# Exploring an antibody Fv against a Cellulomonas hydrogenase chaperone

The target was a HypC/HybG/HupF family hydrogenase formation chaperone from an unclassified Cellulomonas.

Target sequence: MCLGEVGRVVELRRGGWARVHTADRTVAVSLVTLDAPVEVGDWVVMHAGFALDRLSVAEAQDALALRAGLSPAATAAPRTPLEGSA

Starting Fv, numbered sequentially along each chain: VH: QVQLQQSAAELARPGASVKMSCKASGYTSTSSAIHWVKQRPGQGLEWIGYIVLKDGFTEYNQNFKDKTTLTADKSSSTAYMQLNSLTSEDSAVYYCARVSVETGFEYWGQGTLVTVSA VL: DIVLTQSPASLAVSLGQRATISCRASESVSILGDDFLNWFQQTPGQPPKLLIYGASNLASGVPARFSGSGSGTDFSLNIHPMEEDDTAMYFCQQFSGASDTFGGGTKLEIK

Co-folded model of the target and the binder:
């Protein structure tokens, strides 16, 4: 069984659909399985085209760090030293 | 009522860069991505990419990845697009658009004309 | 990327008659029964105006003489009856995947 993918909601669509960005792609995902509204910027775990659960920012950071532990290069990206300098 | 106000027309020389803006007002928190679209005179529409105002996340059409830079200032609800290394092929009207949850690309700015001439 | 092919490129229709514009996608723009295809009207010097969303839903403030149909890869925009104000360019647009794409456009005129 695969772990669910973690992604960030980037656009909401009618009919309970969202565009969700994962580590390497953006896909359409159904939100109909969630019990609460979702906003752009929210994190979800998804599988087989469905959002299985919402993640808090802290939960998303932990989930991404766990997945990045399997790939050392990805660990460096979430730790950008100049977040406030955009 | 969502409104998108774009910056004024630009006249530029080949090889230069221009930066244009798109200020959003009447926003709701559920739709914060600003999309950019190119239209050359008498031509169709080309999708460039988007930026999420909340955190600056971007995604680009691969054909524009080396040509364009999208940035945002979330405190002023303003998105920016910079075009680099201008050529005559970059002469176009550039639109910003915002997605409505129900209808998609419903809200469009008035466009910014960019003219590249020697 | 999904390529959208519109036909015809140009169409002239008598006042009061039916105009039909076709949009064909290189791969399905449907996800679990929902079609991610929009239609836009554009007059010269103006931004595009949304007419139809989700293949068949009329956008707010758009006259009922506009309608959309089709699913998957084959879509149509219908205008009946044709009126003078309908002279414009018409574009389809898909956003079912990572990138958005537009059809090449159809010029519609009164015959």
């Amino acid at each position: 069984m695969c772990l669910g993918e973690v992604g960030r909601v980037v656009e909401l669509r009618r009919g309970g659909w969202a565009r969700v960005h994962t580590a390497d792609r953006t896909v359409a995902v159904s939100l109909v399985t969630l019990d609460a509204p979702v906003e752009v910027g929210d994190w979800v775990v998804m599988h087989a085209g469905f959002a299985l659960d919402r993640l808090s920012v802290a939960e998303a950071q932990d989930a991404l760090a766990l997945r990045a532990g399997l790939s050392p290069a990805a660990t460096a990206a979430p730790r950008t030293p100049l977040e406030g300098s955009a | 009522q969502v409104q998108l106000q774009q910056s004024a027309a630009e006249l530029a020389r080949p090889g230069a860069s221009v930066k244009m803006s798109c200020k959003a007002s009447g926003y709701t928190s559920t739709s914060s991505a600003i999309h950019w679209v190119k239209q050359r005179p008498g031509q169709g529409l080309e999708w460039i990419g988007y930026i999420v105002l909340k955190d600056g996340f971007t995604e680009y059409n691969q054909n524009f990845k080396d040509k364009t830079t999208l940035t945002a200032d979330k405190s002023s609800s303003t998105a920016y697009m910079q075009l680099n290394s201008l050529t005559s092929e970059d002469s176009a009207v550039y639109y910003c658009a915002r997605v409505s949850v129900e209808t998609g690309f419903e809200y469009w700015g008035q466009g910014t004309l960019v003219t590249v001439s020697a | 990327d999904i390529v959208l092919t519109q036909s015809p490129a140009s169409l002239a229709v008598s006042l009061g008659q039916r105009a039909t514009i076709s949009c064909r996608a290189s791969e399905s723009v449907s996800i679990l029964g929902d079609d991610f295809l929009n239609w836009f009207q554009q007059t010269p010097g103006q931004p595009p105006k949304l007419l139809i969303y989700g293949a068949s839903n009329l956008a707010s403030g758009v006259p009922a003489r506009f309608s959309g149909s089709g699913s998957g890869t084959d879509f149509s925009l219908n205008i009946h009856p044709m009126e003078e104000d309908d002279t414009a360019m018409y574009f389809c647009q898909q956003f079912s995947g990572a990138s958005d794409t537009f059809g090449g456009g159809t010029k519609l005129e009164i015959k």

All structures and binding changes described here were predicted by computation, and none was measured.

## 1. VH S31V

The first candidate carried S31V in CDR-H1, where the serine only grazed target Val40. No effect on affinity was predicted, and the starting design was retained. Valine made fuller contact with target Val40, but this small nonpolar patch apparently added little.

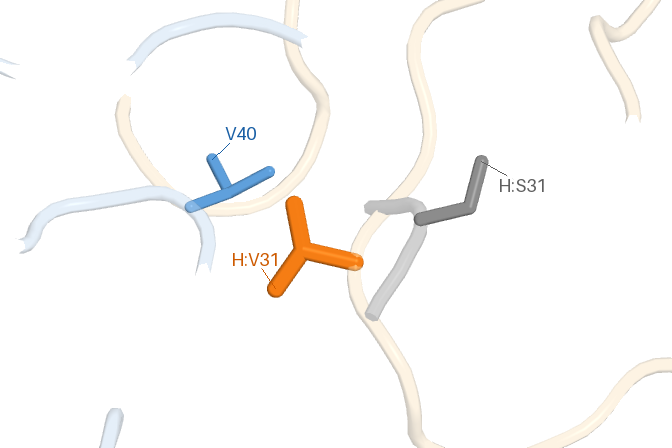
VH S31V is shown near target Val40, with the old side chain in gray, the new one in orange and the target residue in blue. Dashes in these pictures mark polar contacts in a single prediction; some don't hold up in repeat predictions, and the text doesn't count them.

## 2. VH D55N and VL Y53N

VH Asp55 in CDR-H2 formed a salt bridge with target Arg8, and framework residue VL Tyr53 rested against target Arg14. Introducing asparagine at both positions greatly decreased predicted affinity, so the pair was dropped.

The candidate could not be placed reliably on the target. Asparagine lacks both the charge of aspartate and the broad ring of tyrosine, so either replacement could have been responsible.

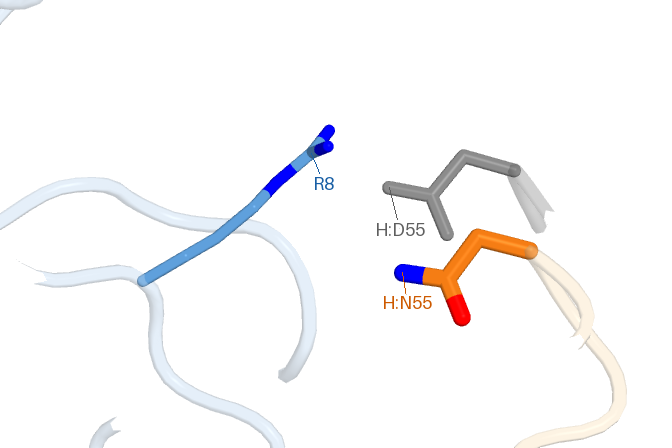
VH D55N is shown with target Arg8.

## 3. VH S32T and VL F36L

VH Ser32 in CDR-H1 had no lasting contact with the target, while VL Phe36 in CDR-L1 lay against target Arg13 and Trp17. The binder bearing S32T and F36L was predicted to engage the target about as tightly as the starting design, which stayed in place.

The threonine made no stable contact, and the leucine kept only Trp17. Elsewhere, VL Ser99 gained a backbone hydrogen bond to target Arg19, and VL Asp100 a salt bridge to target Arg13. The gains and the loss may have balanced.

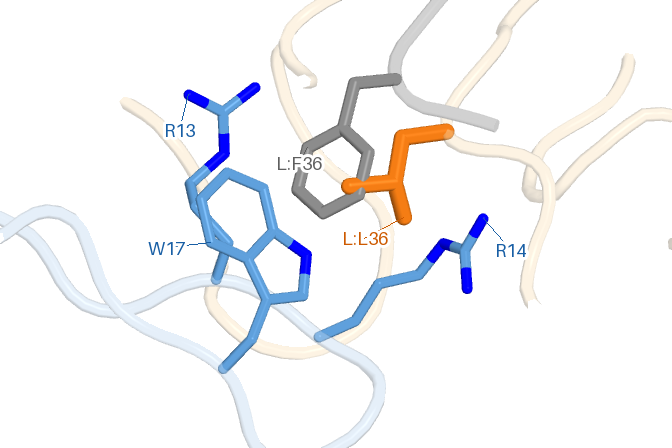
VL F36L is shown among target Arg13, Arg14 and Trp17.

## 4. VL D100K

D100K reversed the charge of a CDR-L3 aspartate that formed a salt bridge with target Arg19. The predicted effect on affinity was detrimental, and the replacement was discarded. No dependable binding geometry emerged, but lysine would probably exchange an attraction for a repulsion beside the target's arginines.

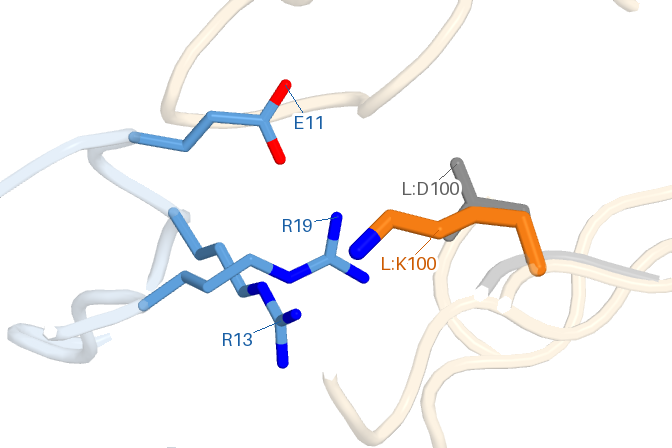
VL D100K is overlaid on the earlier design's pose, beside target Glu11, Arg13 and Arg19.

## 5. VH F105Q and VH E106D

Neither VH Phe105 nor VH Glu106, both in CDR-H3, touched the target consistently. Introducing F105Q and E106D increased predicted affinity, making this the best design so far.

Both new residues reached target Arg14, Gln105 through a backbone hydrogen bond and Asp106 through a salt bridge. Meanwhile, VH Val99 lost contact with target Glu11, and VH Val101 lost its main-chain hydrogen bond to Arg14. The new polar interactions plausibly outweighed these losses, though neither replacement could be credited alone.

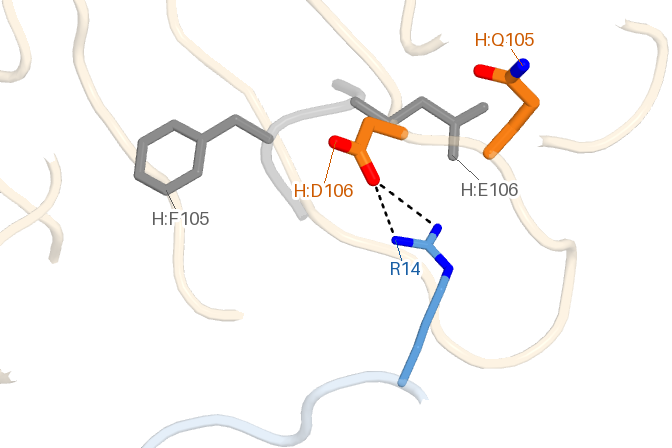
VH F105Q and E106D are shown with target Arg14.

## 6. VL D34E and VL F95M

VL Asp34 in CDR-L1 touched target Trp17 and hydrogen-bonded to it, while VL Phe95 in CDR-L3 leaned on target Arg13. The binder bearing D34E and F95M was predicted to engage the target far less tightly than the best design so far, and was set aside.

Glutamate still touched Trp17 but lost the hydrogen bond. Methionine kept contact with Arg13 and added a backbone hydrogen bond. The longer acid may have misplaced its carboxylate, or flexible methionine may have been a poor substitute for a rigid ring.

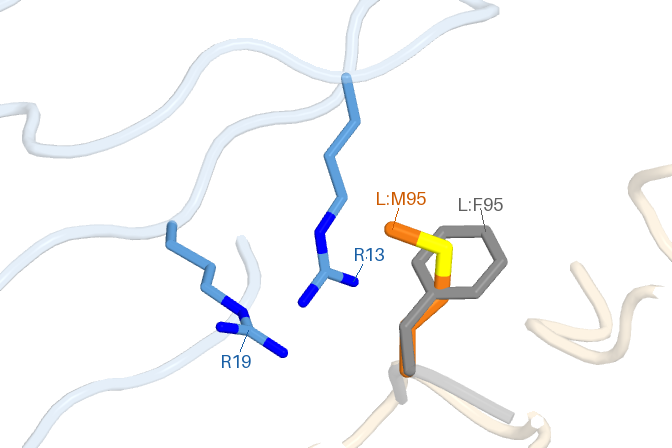
VL F95M is shown with target Arg13 and Arg19.

## 7. VH V52F and VL S96L

These replacements enlarged VH Val52 in CDR-H2, which sat against target Val10, and VL Ser96 in CDR-L3, which brushed target Ala28. The computed effect on affinity was strongly detrimental, and neither was kept. Crowding at either site was a possible cause, but the modelled complex was too uncertain to show it.

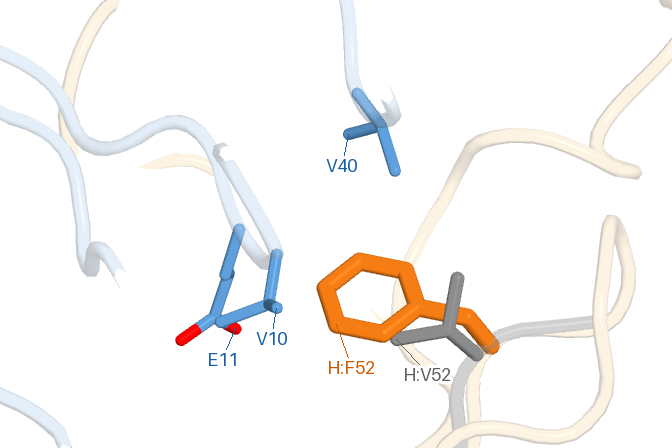
VH V52F is overlaid on the earlier design's pose, near target Val10, Glu11 and Val40.

## 8. VH S100D

VH Ser100 in CDR-H3 made marginal contact with target Arg14. Introducing S100D decreased predicted affinity, so serine stayed.

The aspartate formed no persistent target contact, despite the nearby positive charge. A carboxylate is costly to strip of water unless a partner meets it at a suitable distance and angle, which might explain the loss.

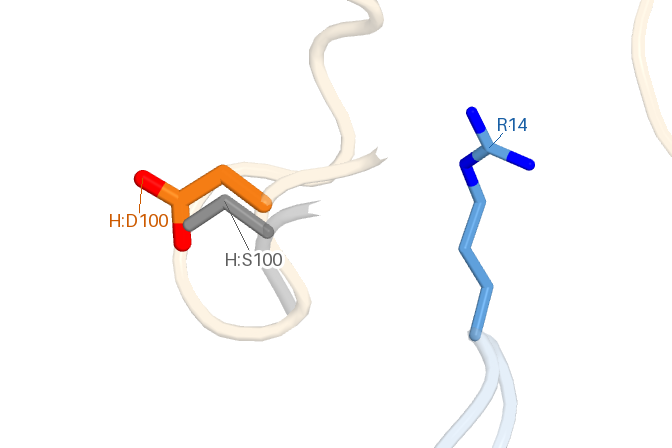
VH S100D is shown with target Arg14.

## 9. VH V101L and VL L32F

VH Val101 in CDR-H3 lay along target Leu12, Arg13 and Arg14, and VL Leu32 in CDR-L1 nestled against target Trp17 and Phe50. The binder bearing V101L and L32F was expected to engage the target much less tightly than the best design so far, and was rejected.

Its contacts could not be assigned with confidence. Both replacements stayed hydrophobic while adding bulk, suggesting that at least one site was sensitive to shape.

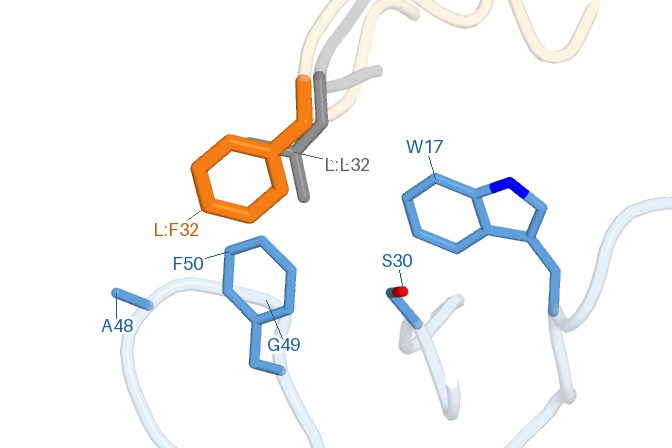
VL L32F is shown with target Trp17, Ser30, Ala48, Gly49 and Phe50.

## 10. VH S100W and VL F95W

Tryptophan replaced both VH Ser100, at the edge of target Arg14, and VL Phe95, which contacted target Arg13. The predicted effect on affinity was detrimental, and the pair was dropped.

VH Trp100 found no steady partner, whereas VL Trp95 touched both Arg13 and Trp17 of the target. Broader contact at one site was evidently not enough, and the contacts did not reveal which large ring carried the cost.

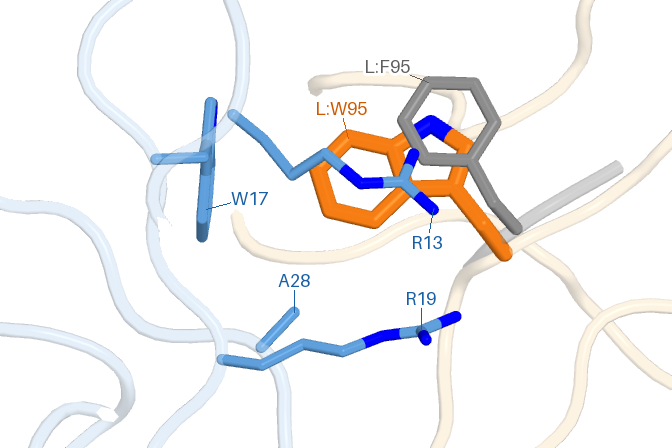
VL F95W is shown among target Arg13, Trp17, Arg19 and Ala28.

## 11. VH S31K and VL I31S

VH Ser31 lightly touched target Val40, while VL Ile31 in CDR-L1 pressed against target Trp17. Introducing S31K and I31S sharply decreased predicted affinity, leaving the best design so far unchanged.

No trustworthy arrangement of the complex was found. Serine would cover less of the tryptophan ring than isoleucine did, but this candidate alone could not separate that loss from an effect of the lysine.

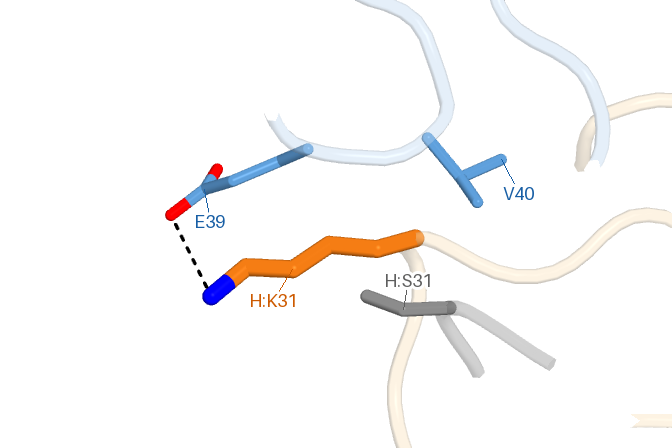
VH S31K is shown with target Glu39 and Val40.

## 12. VL F36I

In the best design so far, VL Phe36 rested on target Trp17. The binder bearing F36I was predicted to engage the target about as tightly, and was not adopted.

Isoleucine preserved that contact. New contacts joined VH Val99 to target Arg13, VL Leu50 to target Arg14 and VL Phe95 to target Trp17, while Trp17 lost its contact with VL Leu32 and its hydrogen bond with VL Asp34. As with F36L, a nonaromatic hydrophobic side chain seemed sufficient.

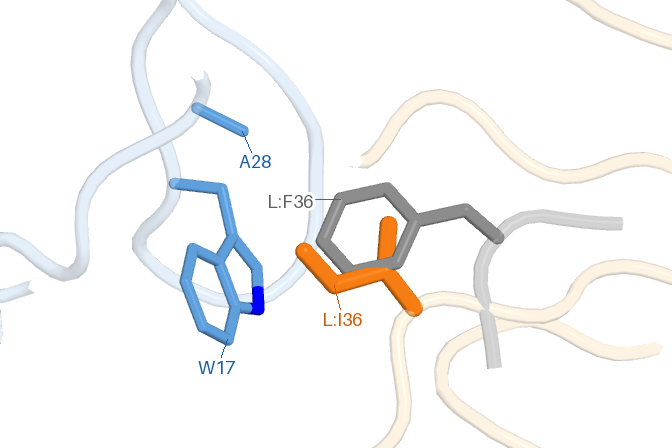
VL F36I is shown with target Trp17 and Ala28.

## 13. VH L53I and VL A98S

L53I altered a CDR-H2 residue with no regular target contact, and A98S a CDR-L3 residue that skimmed target Arg19 and Thr26. The predicted effect on affinity was beneficial, and both were carried forward.

VH Ile53 still lacked a steady partner, while VL Ser98 settled against target Thr26. That closer fit between small polar residues may have helped, although an indirect effect of isoleucine on its loop could not be excluded.

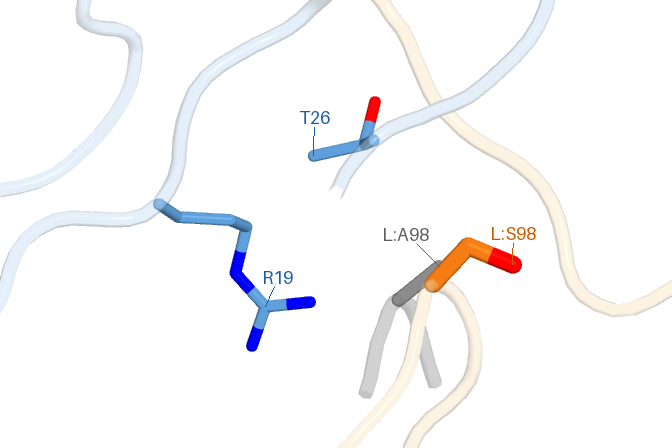
VL A98S is shown with target Arg19 and Thr26.

## 14. VH S31K

VH Ser31, still only in slight contact with target Val40, was now the sole residue replaced. Introducing S31K left predicted affinity essentially unchanged, so serine was retained.

Lysine reached target Glu39 and formed a salt bridge, perhaps offset by the cost of desolvating and ordering a flexible side chain. The result pointed to VL I31S as the likelier cause of the loss in candidate 11, although the surrounding design had since changed.

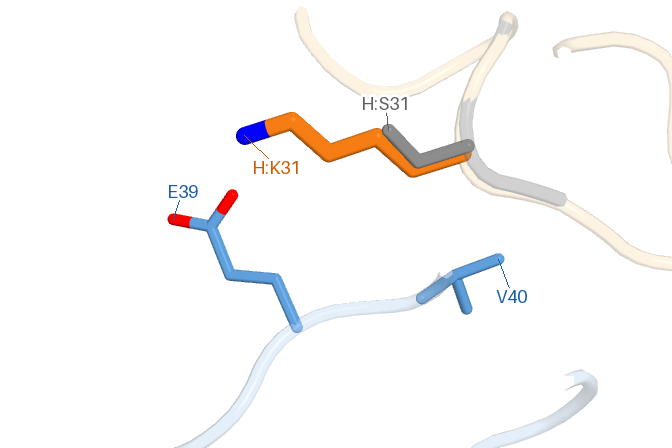
VH S31K is shown beside target Glu39 and Val40.

## 15. VH G104D

VH Gly104 in CDR-H3 made glancing contact with target Arg14. The binder bearing G104D was predicted to engage the target more tightly than the best design so far, and took its place.

The aspartate itself hardly touched Arg14, but neighboring VH Thr103 gained a backbone hydrogen bond to it. Replacing flexible glycine may have steadied the loop, and the negative charge may have attracted the arginine from a distance.

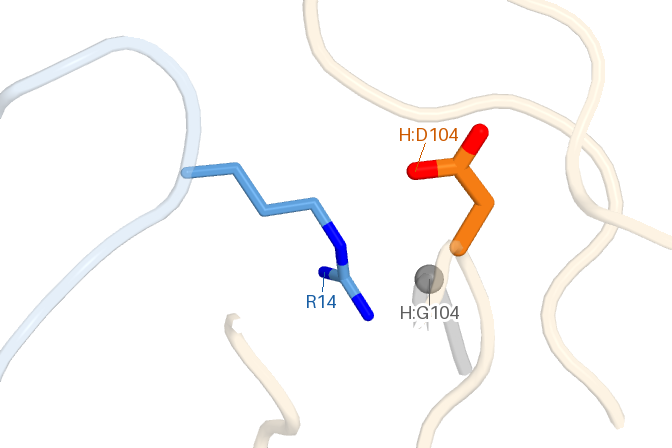
VH G104D is shown with target Arg14.

## 16. VH S100T and VL L32D

By now VH Ser100 made a backbone hydrogen bond to target Arg14, and VL Leu32 contacted target Trp17, Gly49 and Phe50. The predicted effect of S100T and L32D on affinity was severely detrimental, and both were discarded.

Threonine preserved the hydrogen bond, but aspartate retained only Phe50. A new salt bridge from VL Asp100 to target Arg13 did not compensate. Placing a charge in an aromatic patch seemed the likelier cause, though neither replacement was tested alone.

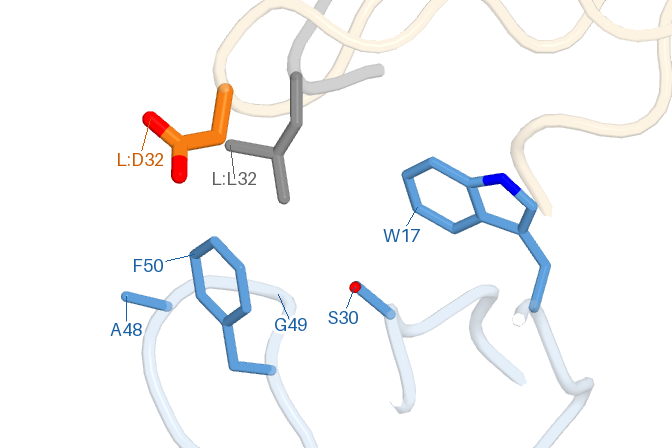
VL L32D is shown with target Trp17, Ser30, Ala48, Gly49 and Phe50.

## The final design and what the target favored

Candidate 15 was the best overall, combining VH L53I, G104D, F105Q and E106D with VL A98S. Its predicted binding was far better than that of the starting design, and its interface was modelled with moderate confidence.

Final sequence: VH: QVQLQQSAAELARPGASVKMSCKASGYTSTSSAIHWVKQRPGQGLEWIGYIVIKDGFTEYNQNFKDKTTLTADKSSSTAYMQLNSLTSEDSAVYYCARVSVETDQDYWGQGTLVTVSA VL: DIVLTQSPASLAVSLGQRATISCRASESVSILGDDFLNWFQQTPGQPPKLLIYGASNLASGVPARFSGSGSGTDFSLNIHPMEEDDTAMYFCQQFSGSSDTFGGGTKLEIK

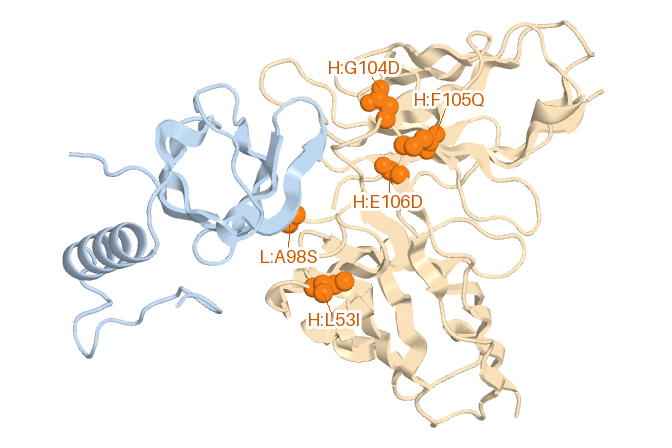
The final complex is shown with the target in pale blue, the binder in pale orange and the side chains that differ from the start as orange spheres.

The predictions favored well-placed polar and acidic partners for the target's arginines. Target Arg14 took backbone hydrogen bonds from VH Ser100, Thr103 and Gln105 and a salt bridge from VH Asp106, with VH Asp104 nearby. VH Asp55 paired with target Arg8, and VL Asp100 with target Arg19. Small, polar VL Ser98 appeared to suit target Thr26.

They also favored preserving the nonpolar fit: VL Ile31 and Leu32 at target Trp17, beside the hydrogen bond from VL Asp34; VH Val52 at target Val10; and VH Val101 and VL Phe95 at target Arg13. This evidence came from paired replacements, so individual contributions remained uncertain. VL position 36 tolerated other hydrophobic residues, and extra contacts from VH position 31 brought no predicted gain.

The predictions argued most directly against lysine at VL position 100 and aspartate at VH position 100. Less directly, they discouraged enlarging the fitted nonpolar side chains or making VL positions 31 and 32 polar.